Interviewer: What chemical problem does this site pose for a binder?

Designer: The target, a YraN family protein from Gluconacetobacter sacchari, presents small nonpolar side chains on a helix, larger ones on a neighbouring strand, and a tail carrying both charges. A binder has to cover the greasy parts without stranding polar groups away from water. Our structures are models, so every effect on binding is computed rather than measured.

Interviewer: The target sequence is: MAWLRQNGWTILEHRARTRWGEIDLVARRDDLLAFCEIKSRPSYGEAAECLTPCQMRRLANAAVALCAAHPDWLCGQMRFDVLLVVADGSVHHIADAFRPEM

The starting binder, a nanobody, is: DVQLVESGGGLVQAGGSLGLSCAASGTIYRIPLAGWYRQAPGKQREMVATSQIGNTPNYADSAKGRFTISRDNAKNTVYLQMNSLKPEDTAVYYCNYLILTRRGGLYNYWGQGTQVTVSS

The two are predicted to dock like this:
């Protein structure tokens, strides 16, 4: 969370819960609303895993539920991102990491 | 690509009624959430009404009992019927769609806005 604030993001909610599950982080910067998944890996050299279609559908449903519950969060664009946290403490932000299918 | 076309705004006297519509066209698979928002001069944009598939509509307190949102899913169109209008309802009204496109992805689209003016 601190990394995103240091990079100009406003944290709207951490571990946002819905009936379809939890989104790790919801953040906004400028005119962009980002739904973020946080993944921990031993090193960056290990490939970031792709989400399954089922996981992507879960996240899309959760994002819809959050937008319905939080109409003040909406802005010009929305995106699904991944934050990779590596064992050495570094953080890698993967913007537009996946596009959910429903 | 998706396009939104809003219509129905204008000038009405207090106590009057006005109907807004917003039609979406393009590569649309589903519209899980659609809604109406408004922004008065010098104020933040606020939700007026939202319609989520599978749920009853959600209304702002200022709109309850006076405004009705409805959808025609076959036409990808959302409507807002506004009754018992008050001067404080004066604002630019925007439709907003969350759209799952046929190319994949969930996107947020805004209309250009339509002016509603309620005179006393």
């Amino acid at each position: 969370m601190a990394w995103l604030r240091q990079n100009g993001w406003t944290i709207l909610e951490h571990r946002a819960r819905t009936r379809w599950g939890e989104i790790d982080l919801v953040a906004r910067r400028d005119d962009l609303l980002a739904f973020c998944e946080i993944k921990s890996r031993p090193s960056y050299g290990e490939a970031a895993e792709c989400l399954t279609p089922c996981q992507m559908r879960r996240l899309a449903n959760a994002a819809v539920a959050l937008c319905a519950a939080h109409p003040d969060w909406l802005c010009g664009q929305m995106r699904f991102d991944v934050l990779l946290v590596v064992a050495d403490g570094s953080v890698h932000h993967i913007a537009d990491a996946f596009r959910p299918e429903m | 690509d998706v396009q939104l076309v809003e219509s129905g705004g204008g000038l009405v006297q207090a106590g009057g009624s006005l109907g807004l519509s917003c039609a979406a066209s393009g590569t649309i698979y589903r519209i899980p959430l659609a809604g109406w928002y408004r922004q008065a001069p010098g104020k933040q944009r606020e939700m007026v009404a939202t319609s989520q598939i599978g749920n009853t509509p959600n209304y702002a307190d200022s709109a309850k009992g006076r405004f009705t949102i409805s959808r025609d899913n076959a036409k990808n169109t959302v409507y807002l019927q506004m009754n018992s209008l008050k001067p404080e309802d004066t604002a630019v009204y925007y439709c907003n769609y969350l759209i799952l496109t046929r190319r994949g992805g969930l996107y947020n689209y805004w209309g250009q806005g339509t002016q509603v003016t309620v005179s006393s």

With each chain numbered sequentially, not by an antibody scheme, how do they meet?

Designer: The binder's CDR1 and CDR2 loops touch the target helix around V64. Its CDR3 reaches target M78, F80 and the tail from R99 to M102, while its framework covers target P71 and L74. Each round edits the best design so far, the template.

Interviewer: Is Y107F a help, a hindrance, or neither?

Designer: A predicted help, so it becomes the template. This CDR3 tyrosine hydrogen-bonds to target R99, whereas phenylalanine, lacking the hydroxyl, rests against that arginine. Binder N108 also gains a hydrogen bond to the backbone of target M78. The plain ring may let the loop settle better along the strand.

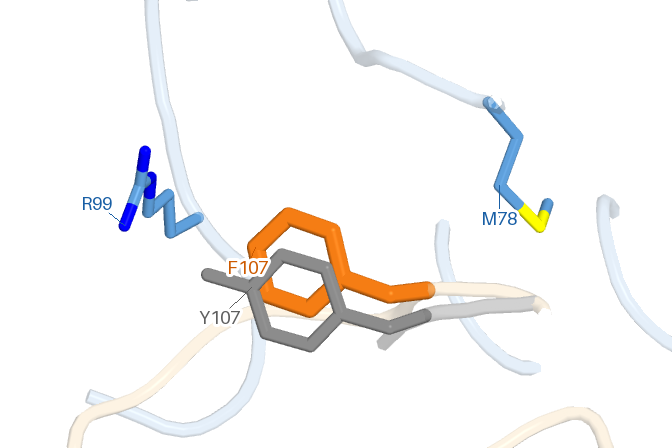
Y107F beside target M78 and R99, with the old side chain gray, the new one orange and target residues blue. Throughout, dashed lines are the polar contacts of just the one model drawn; the text counts only contacts that most of the models share.

Interviewer: Does Y29K+F107M bind more tightly or more loosely than the template?

Designer: More loosely, by prediction. Neither residue at CDR1 position 29 holds a steady contact. The flexible methionine at 107 lies against target G76 and Q77 instead of R99, and the pose shifts: CDR1 picks up target M102, but binder L33 trades target C67 and A68 for V64. Losing the ring may matter, though the edits cannot be separated.

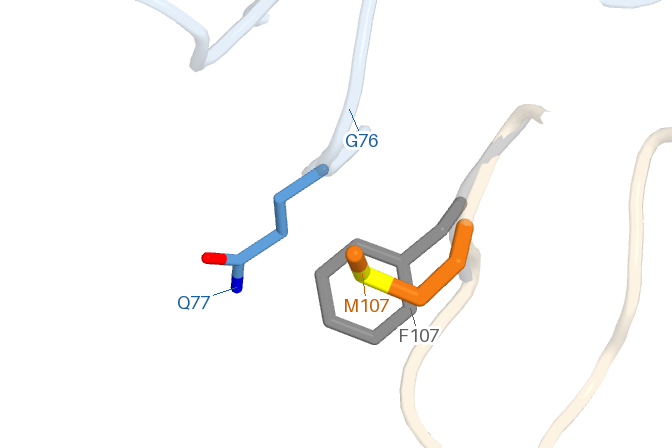
F107M with target G76 and Q77, the old binder laid onto the new pose.

Interviewer: Does T56Y retain, exceed or fall short of the template's binding?

Designer: It is predicted to fall far short. This CDR2 threonine has no stable contact with the target, yet with the much larger tyrosine the model cannot place the binder reliably. The contacts don't explain why.

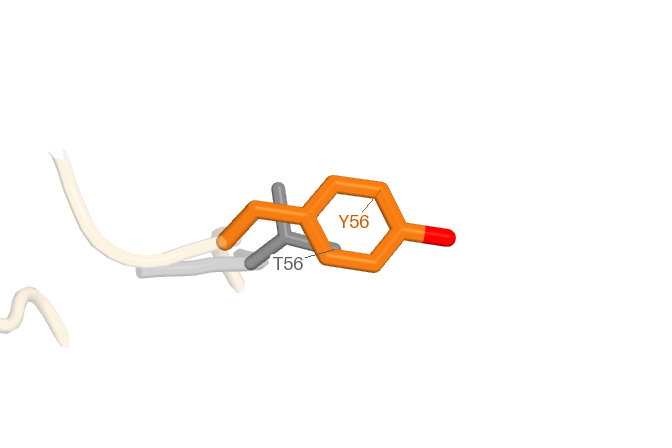
T56Y, with no target residue near enough to be drawn.

Interviewer: What is your verdict on Y29Q+F107I?

Designer: A large predicted hindrance, with no trustworthy binding arrangement. Binder Y29 has no lasting contact to lose, while F107 leans on target R99. Branched isoleucine may be a poor substitute for a flat ring, but the glutamine could contribute too.

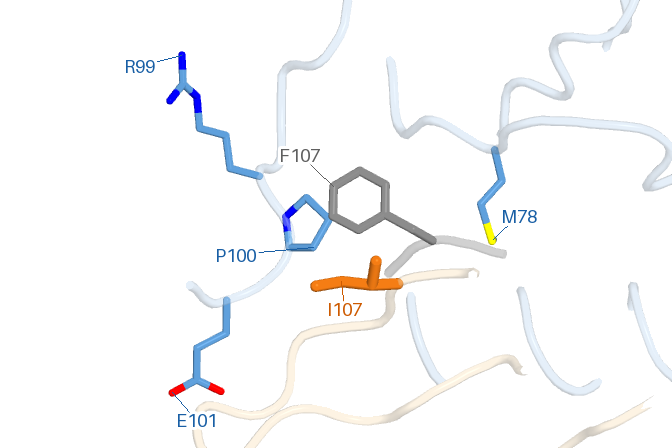
F107I with target M78, R99, P100 and E101.

Interviewer: Is G104V+G105S tighter or looser?

Designer: Much looser in the prediction, and its placement is uncertain. In the template's CDR3, G104 grazes target R99 through E101, and G105 makes a backbone hydrogen bond with target P100. Replacing adjacent glycines adds bulk and restricts the backbone, which may disturb this turn, though neither edit is tested alone.

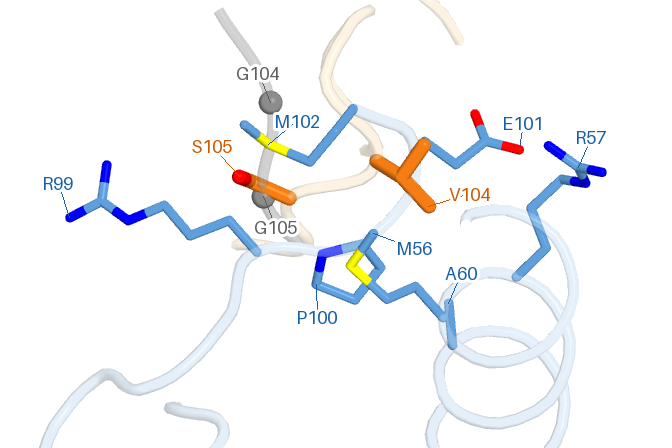
G104V+G105S laid onto the earlier design's pose, near target M56, R57, A60 and R99 through M102.

Interviewer: How does L106I measure up to the template?

Designer: It falls short in the model. This CDR3 leucine bridges target A60 and V64 on the helix and M78 and F80 on the strand. Isoleucine keeps the strand, adding a backbone hydrogen bond with M78 and contact with target P100, but leaves the helix. As the pose shifts, binder Y37 moves from target L74 to P71, and binder R45 loses its bond to the L74 backbone. Branching next to the backbone may fit this spot less well.

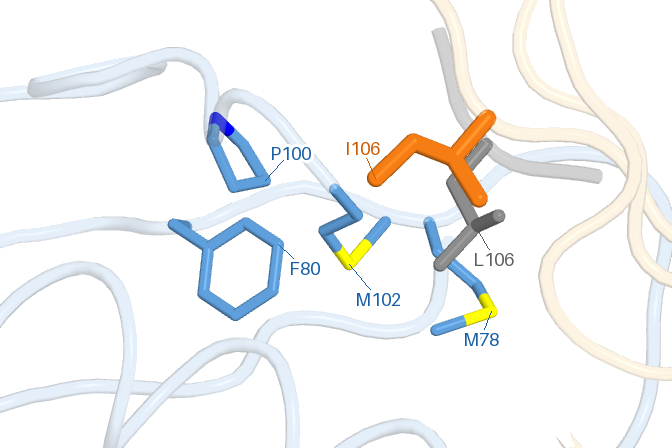
L106I with target M78, F80, P100 and M102, the old binder laid onto the new pose.

Interviewer: Does G104F help or hinder?

Designer: It is expected to hinder. Where glycine only brushes the target's tail, phenylalanine hydrogen-bonds through its backbone to target R99, but its ring finds nothing to pack against. Binder Y37 gains target P71, while binder N108 loses its bond to the target M78 backbone. The added bulk seems to bring little in return.

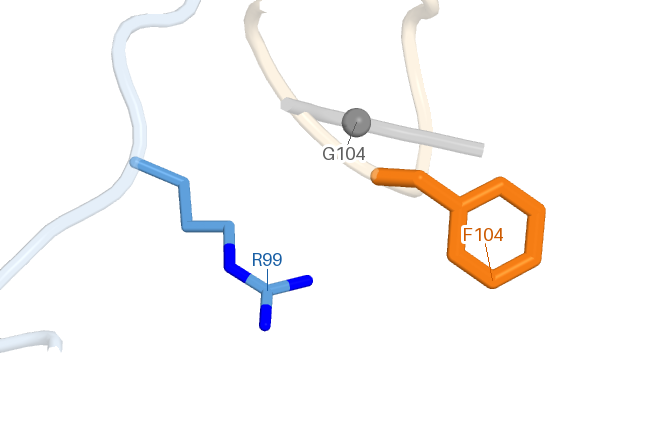
G104F with target R99, the old binder laid onto the new pose.

Interviewer: Would L106F+F107M bind more tightly or more loosely?

Designer: Far more loosely, as modelled, with no dependable pose. The edits replace the leucine spanning the target's helix and strand and the ring against target R99. Reshaping both neighbours may unseat CDR3, but I cannot apportion the effect.

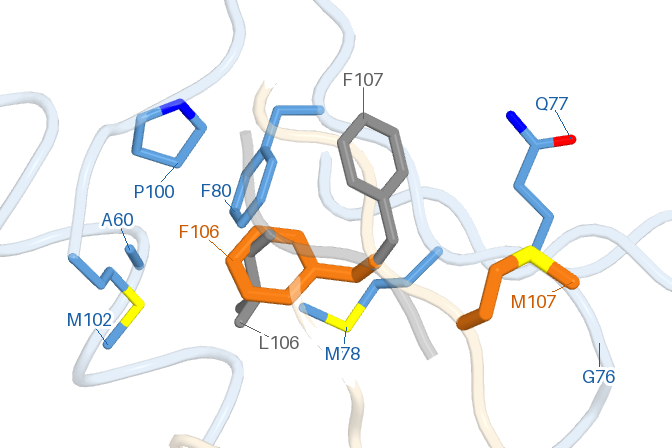
L106F+F107M with target A60, G76, Q77, M78, F80, P100 and M102.

Interviewer: Does P32S+L33F match, exceed or fall short of the template?

Designer: It falls far short in the prediction, which settles on no clear complex. In CDR1, P32 sits on target V64, and L33 on target C67 and A68. Serine gives up proline's rigidity, and phenylalanine pushes a larger group toward the helix. Either could spoil a close fit.

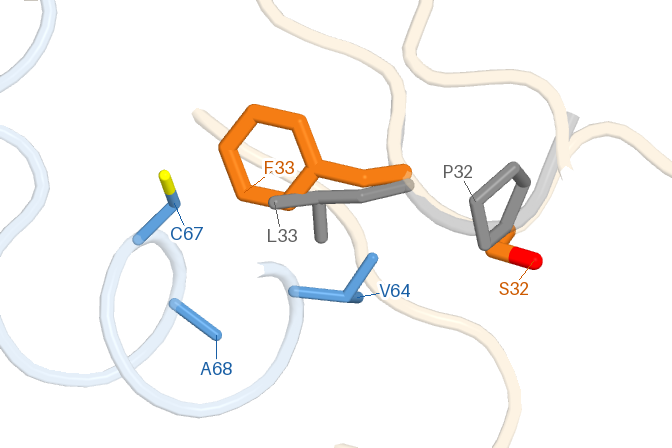
P32S+L33F with target V64, C67 and A68.

Interviewer: And G105E+L106Y+N108S: help, hindrance or neither?

Designer: A predicted help, and all three CDR3 edits carry forward. Glutamate at 105 gives up glycine's backbone bond with target P100 and only skims R99. Tyrosine at 106 leaves the helix, keeps target M78 and F80, and pairs its backbone with M78. Serine at 108 exchanges asparagine's contacts with target C75, Q77 and M78 for packing on L74 and a backbone bond with G76.

The pose shifts too. Binder L33 takes over target V64 from P32, and binder Y37 reaches target P71 and the A68 backbone, while Y37 and R45 let go of target L74. Backbone pairing along the strand may drive the gain, but no single edit can take the credit here.

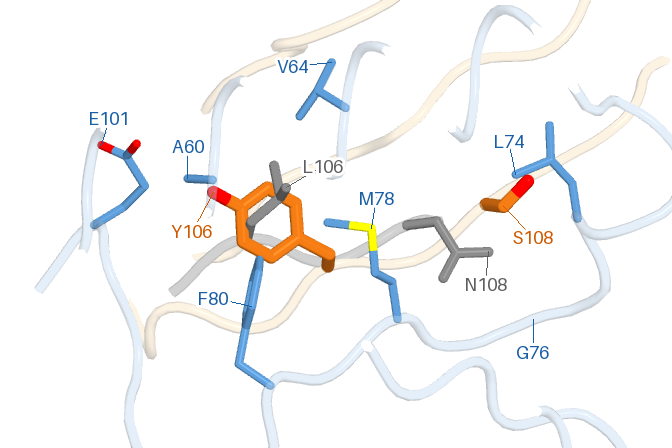
L106Y and N108S with target A60, V64, L74, G76, M78, F80 and E101.

Interviewer: Is R30K+L100F tighter or looser than that template?

Designer: Tighter, by prediction, so both edits stay. In CDR1, arginine hardly reaches target E101, whereas lysine forms a salt bridge with it. In CDR3, phenylalanine lies against E101 as leucine does. Binder Q52 gains a hydrogen bond to target N61 and contact with M102, and binder Y106 now bonds to the target P100 backbone. Together the edits appear to secure the tail.

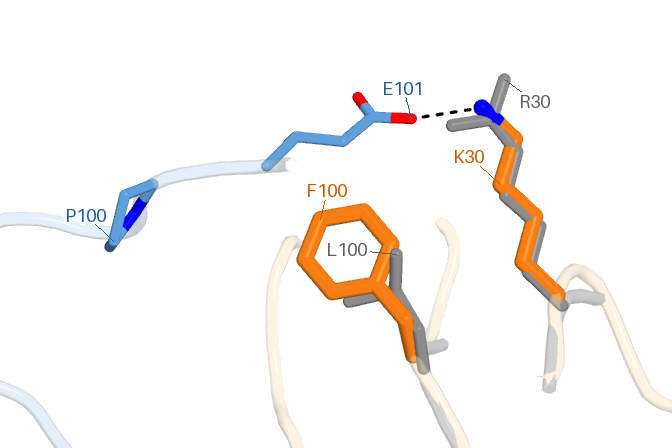
R30K+L100F with target P100 and E101.

Interviewer: Does Q52E retain the template's binding, exceed it or fall short?

Designer: Its predicted binding falls far short. This CDR2 glutamine nestles among target W20, V64 and M102 and hydrogen-bonds to N61, including its backbone. Glutamate keeps V64 and forms a salt bridge with target R19, but loses the rest. Binder Y37, N55 and L98 also lose contacts. Glutamate cannot donate hydrogen bonds as an amide does, and its charge probably suits this partly nonpolar niche poorly.

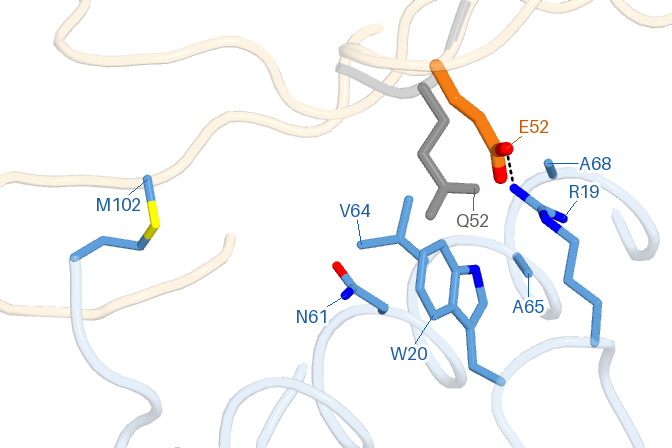
Q52E with target R19, W20, N61, V64, A65, A68 and M102.

Interviewer: What is the verdict on Y106L?

Designer: A hindrance, in the model. Restoring leucine keeps the packing and backbone pairing with target M78, but loses target F80 and the hydrogen bond to P100. Despite some new packing by binder L98 and F100, binder L33 and Q52 lose contacts. In this pose, tyrosine's reach and hydroxyl seem to tie the strand to the tail.

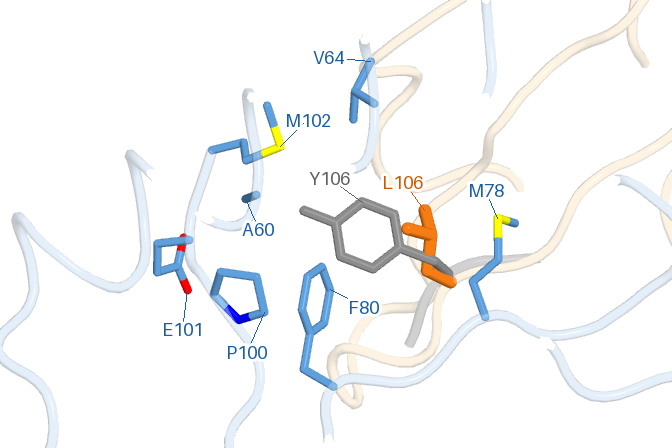
Y106L with target A60, V64, M78, F80 and P100 through M102.

Interviewer: Does Y106L+F107Y bind more tightly or more loosely?

Designer: Much more loosely, the prediction says. Leucine gives up the same contacts as before, and either ring at 107 rests on target Q77. The drop is larger than with Y106L alone, which points to a cost for the hydroxyl at 107 and agrees with the first round. The contacts don't reveal its cause.

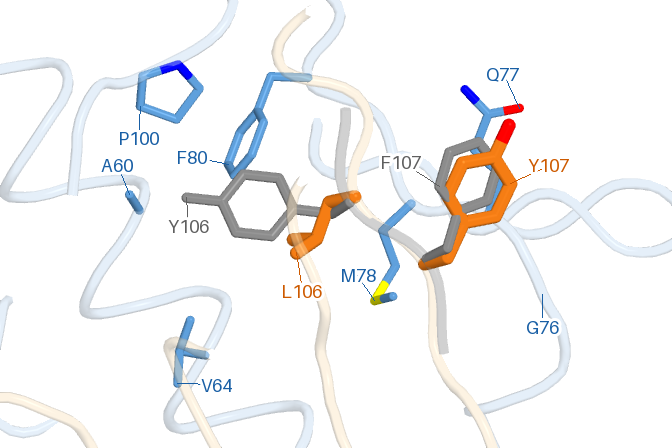
Y106L+F107Y with target A60, V64, G76, Q77, M78, F80 and P100.

Interviewer: Where does L33Y stand against the template?

Designer: Far short of it in predicted binding, with no credible docking. This CDR1 leucine covers target V64, C67 and A68. Those small side chains probably let it sit too close to the helix to leave room for an aromatic ring, which would also fit the result with P32S+L33F.

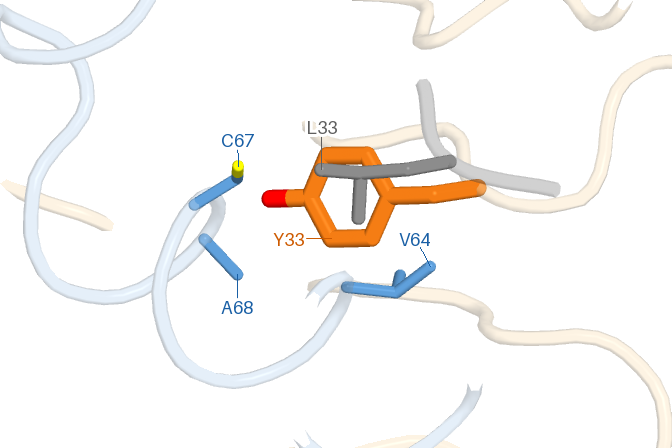
L33Y with target V64, C67 and A68.

Interviewer: Is Y29R+L98N a help or a hindrance?

Designer: A large predicted hindrance. Binder Y29 just grazes target E101, and arginine finds no steady partner. In CDR3, L98 presses on target V64 and M78, while asparagine makes only glancing contact with target C67, L74 and M78. Binder K30 moves from its salt bridge with target E101 to M102, and binder F100 loses E101 too. A polar amide on this greasy patch is a plausible cause, though not an isolated one.

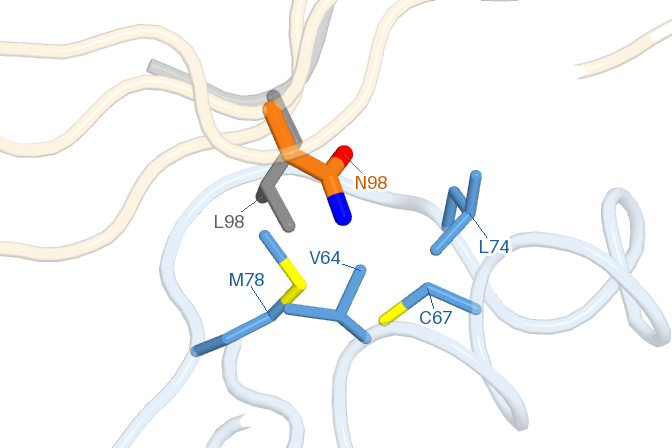
L98N with target V64, C67, L74 and M78.

Interviewer: Which design comes out best overall?

Designer: The template from round eleven, carrying R30K+L100F+G105E+L106Y+F107 in its loops along with N108S, where F107 comes from the first round's Y107F. It is predicted to bind far better than the start, with a confidently modelled interface.

Its sequence is: DVQLVESGGGLVQAGGSLGLSCAASGTIYKIPLAGWYRQAPGKQREMVATSQIGNTPNYADSAKGRFTISRDNAKNTVYLQMNSLKPEDTAVYYCNYLIFTRRGEYFSYWGQGTQVTVSS

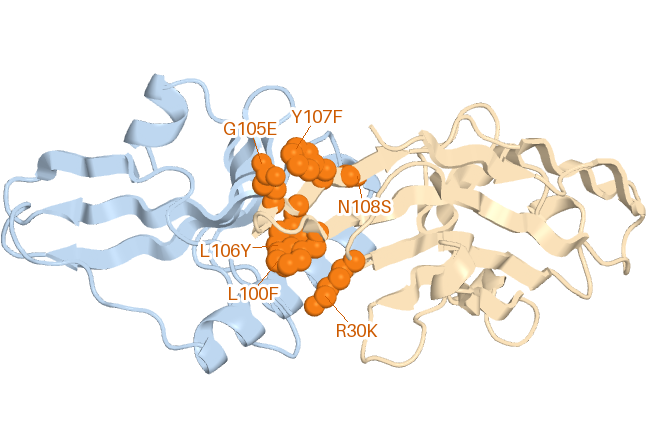
The whole final complex, target pale blue and binder pale orange, with side chains that differ from the start as orange spheres.

Interviewer: So what does this target want from a binder?

Designer: The predictions favor leucines at binder positions 33 and 98 over the target's nonpolar helix and M78, and a neutral amide at 52 beside target N61. Along the strand, they favor tyrosine at 106, phenylalanine at 107, and backbone pairing from 106 and 108 to target M78 and G76. Binder K30 and F100, supported only as a pair, hold target E101, while framework Y37 and W110 cover the region around target P71 and L74.

They disfavor aromatics at 33, a negative charge at 52, tyrosine at 56 or 107, bulk at 104 and, less certainly, a polar residue at 98. A new salt bridge is not expected to pay when it displaces well-fitted packing and hydrogen bonds.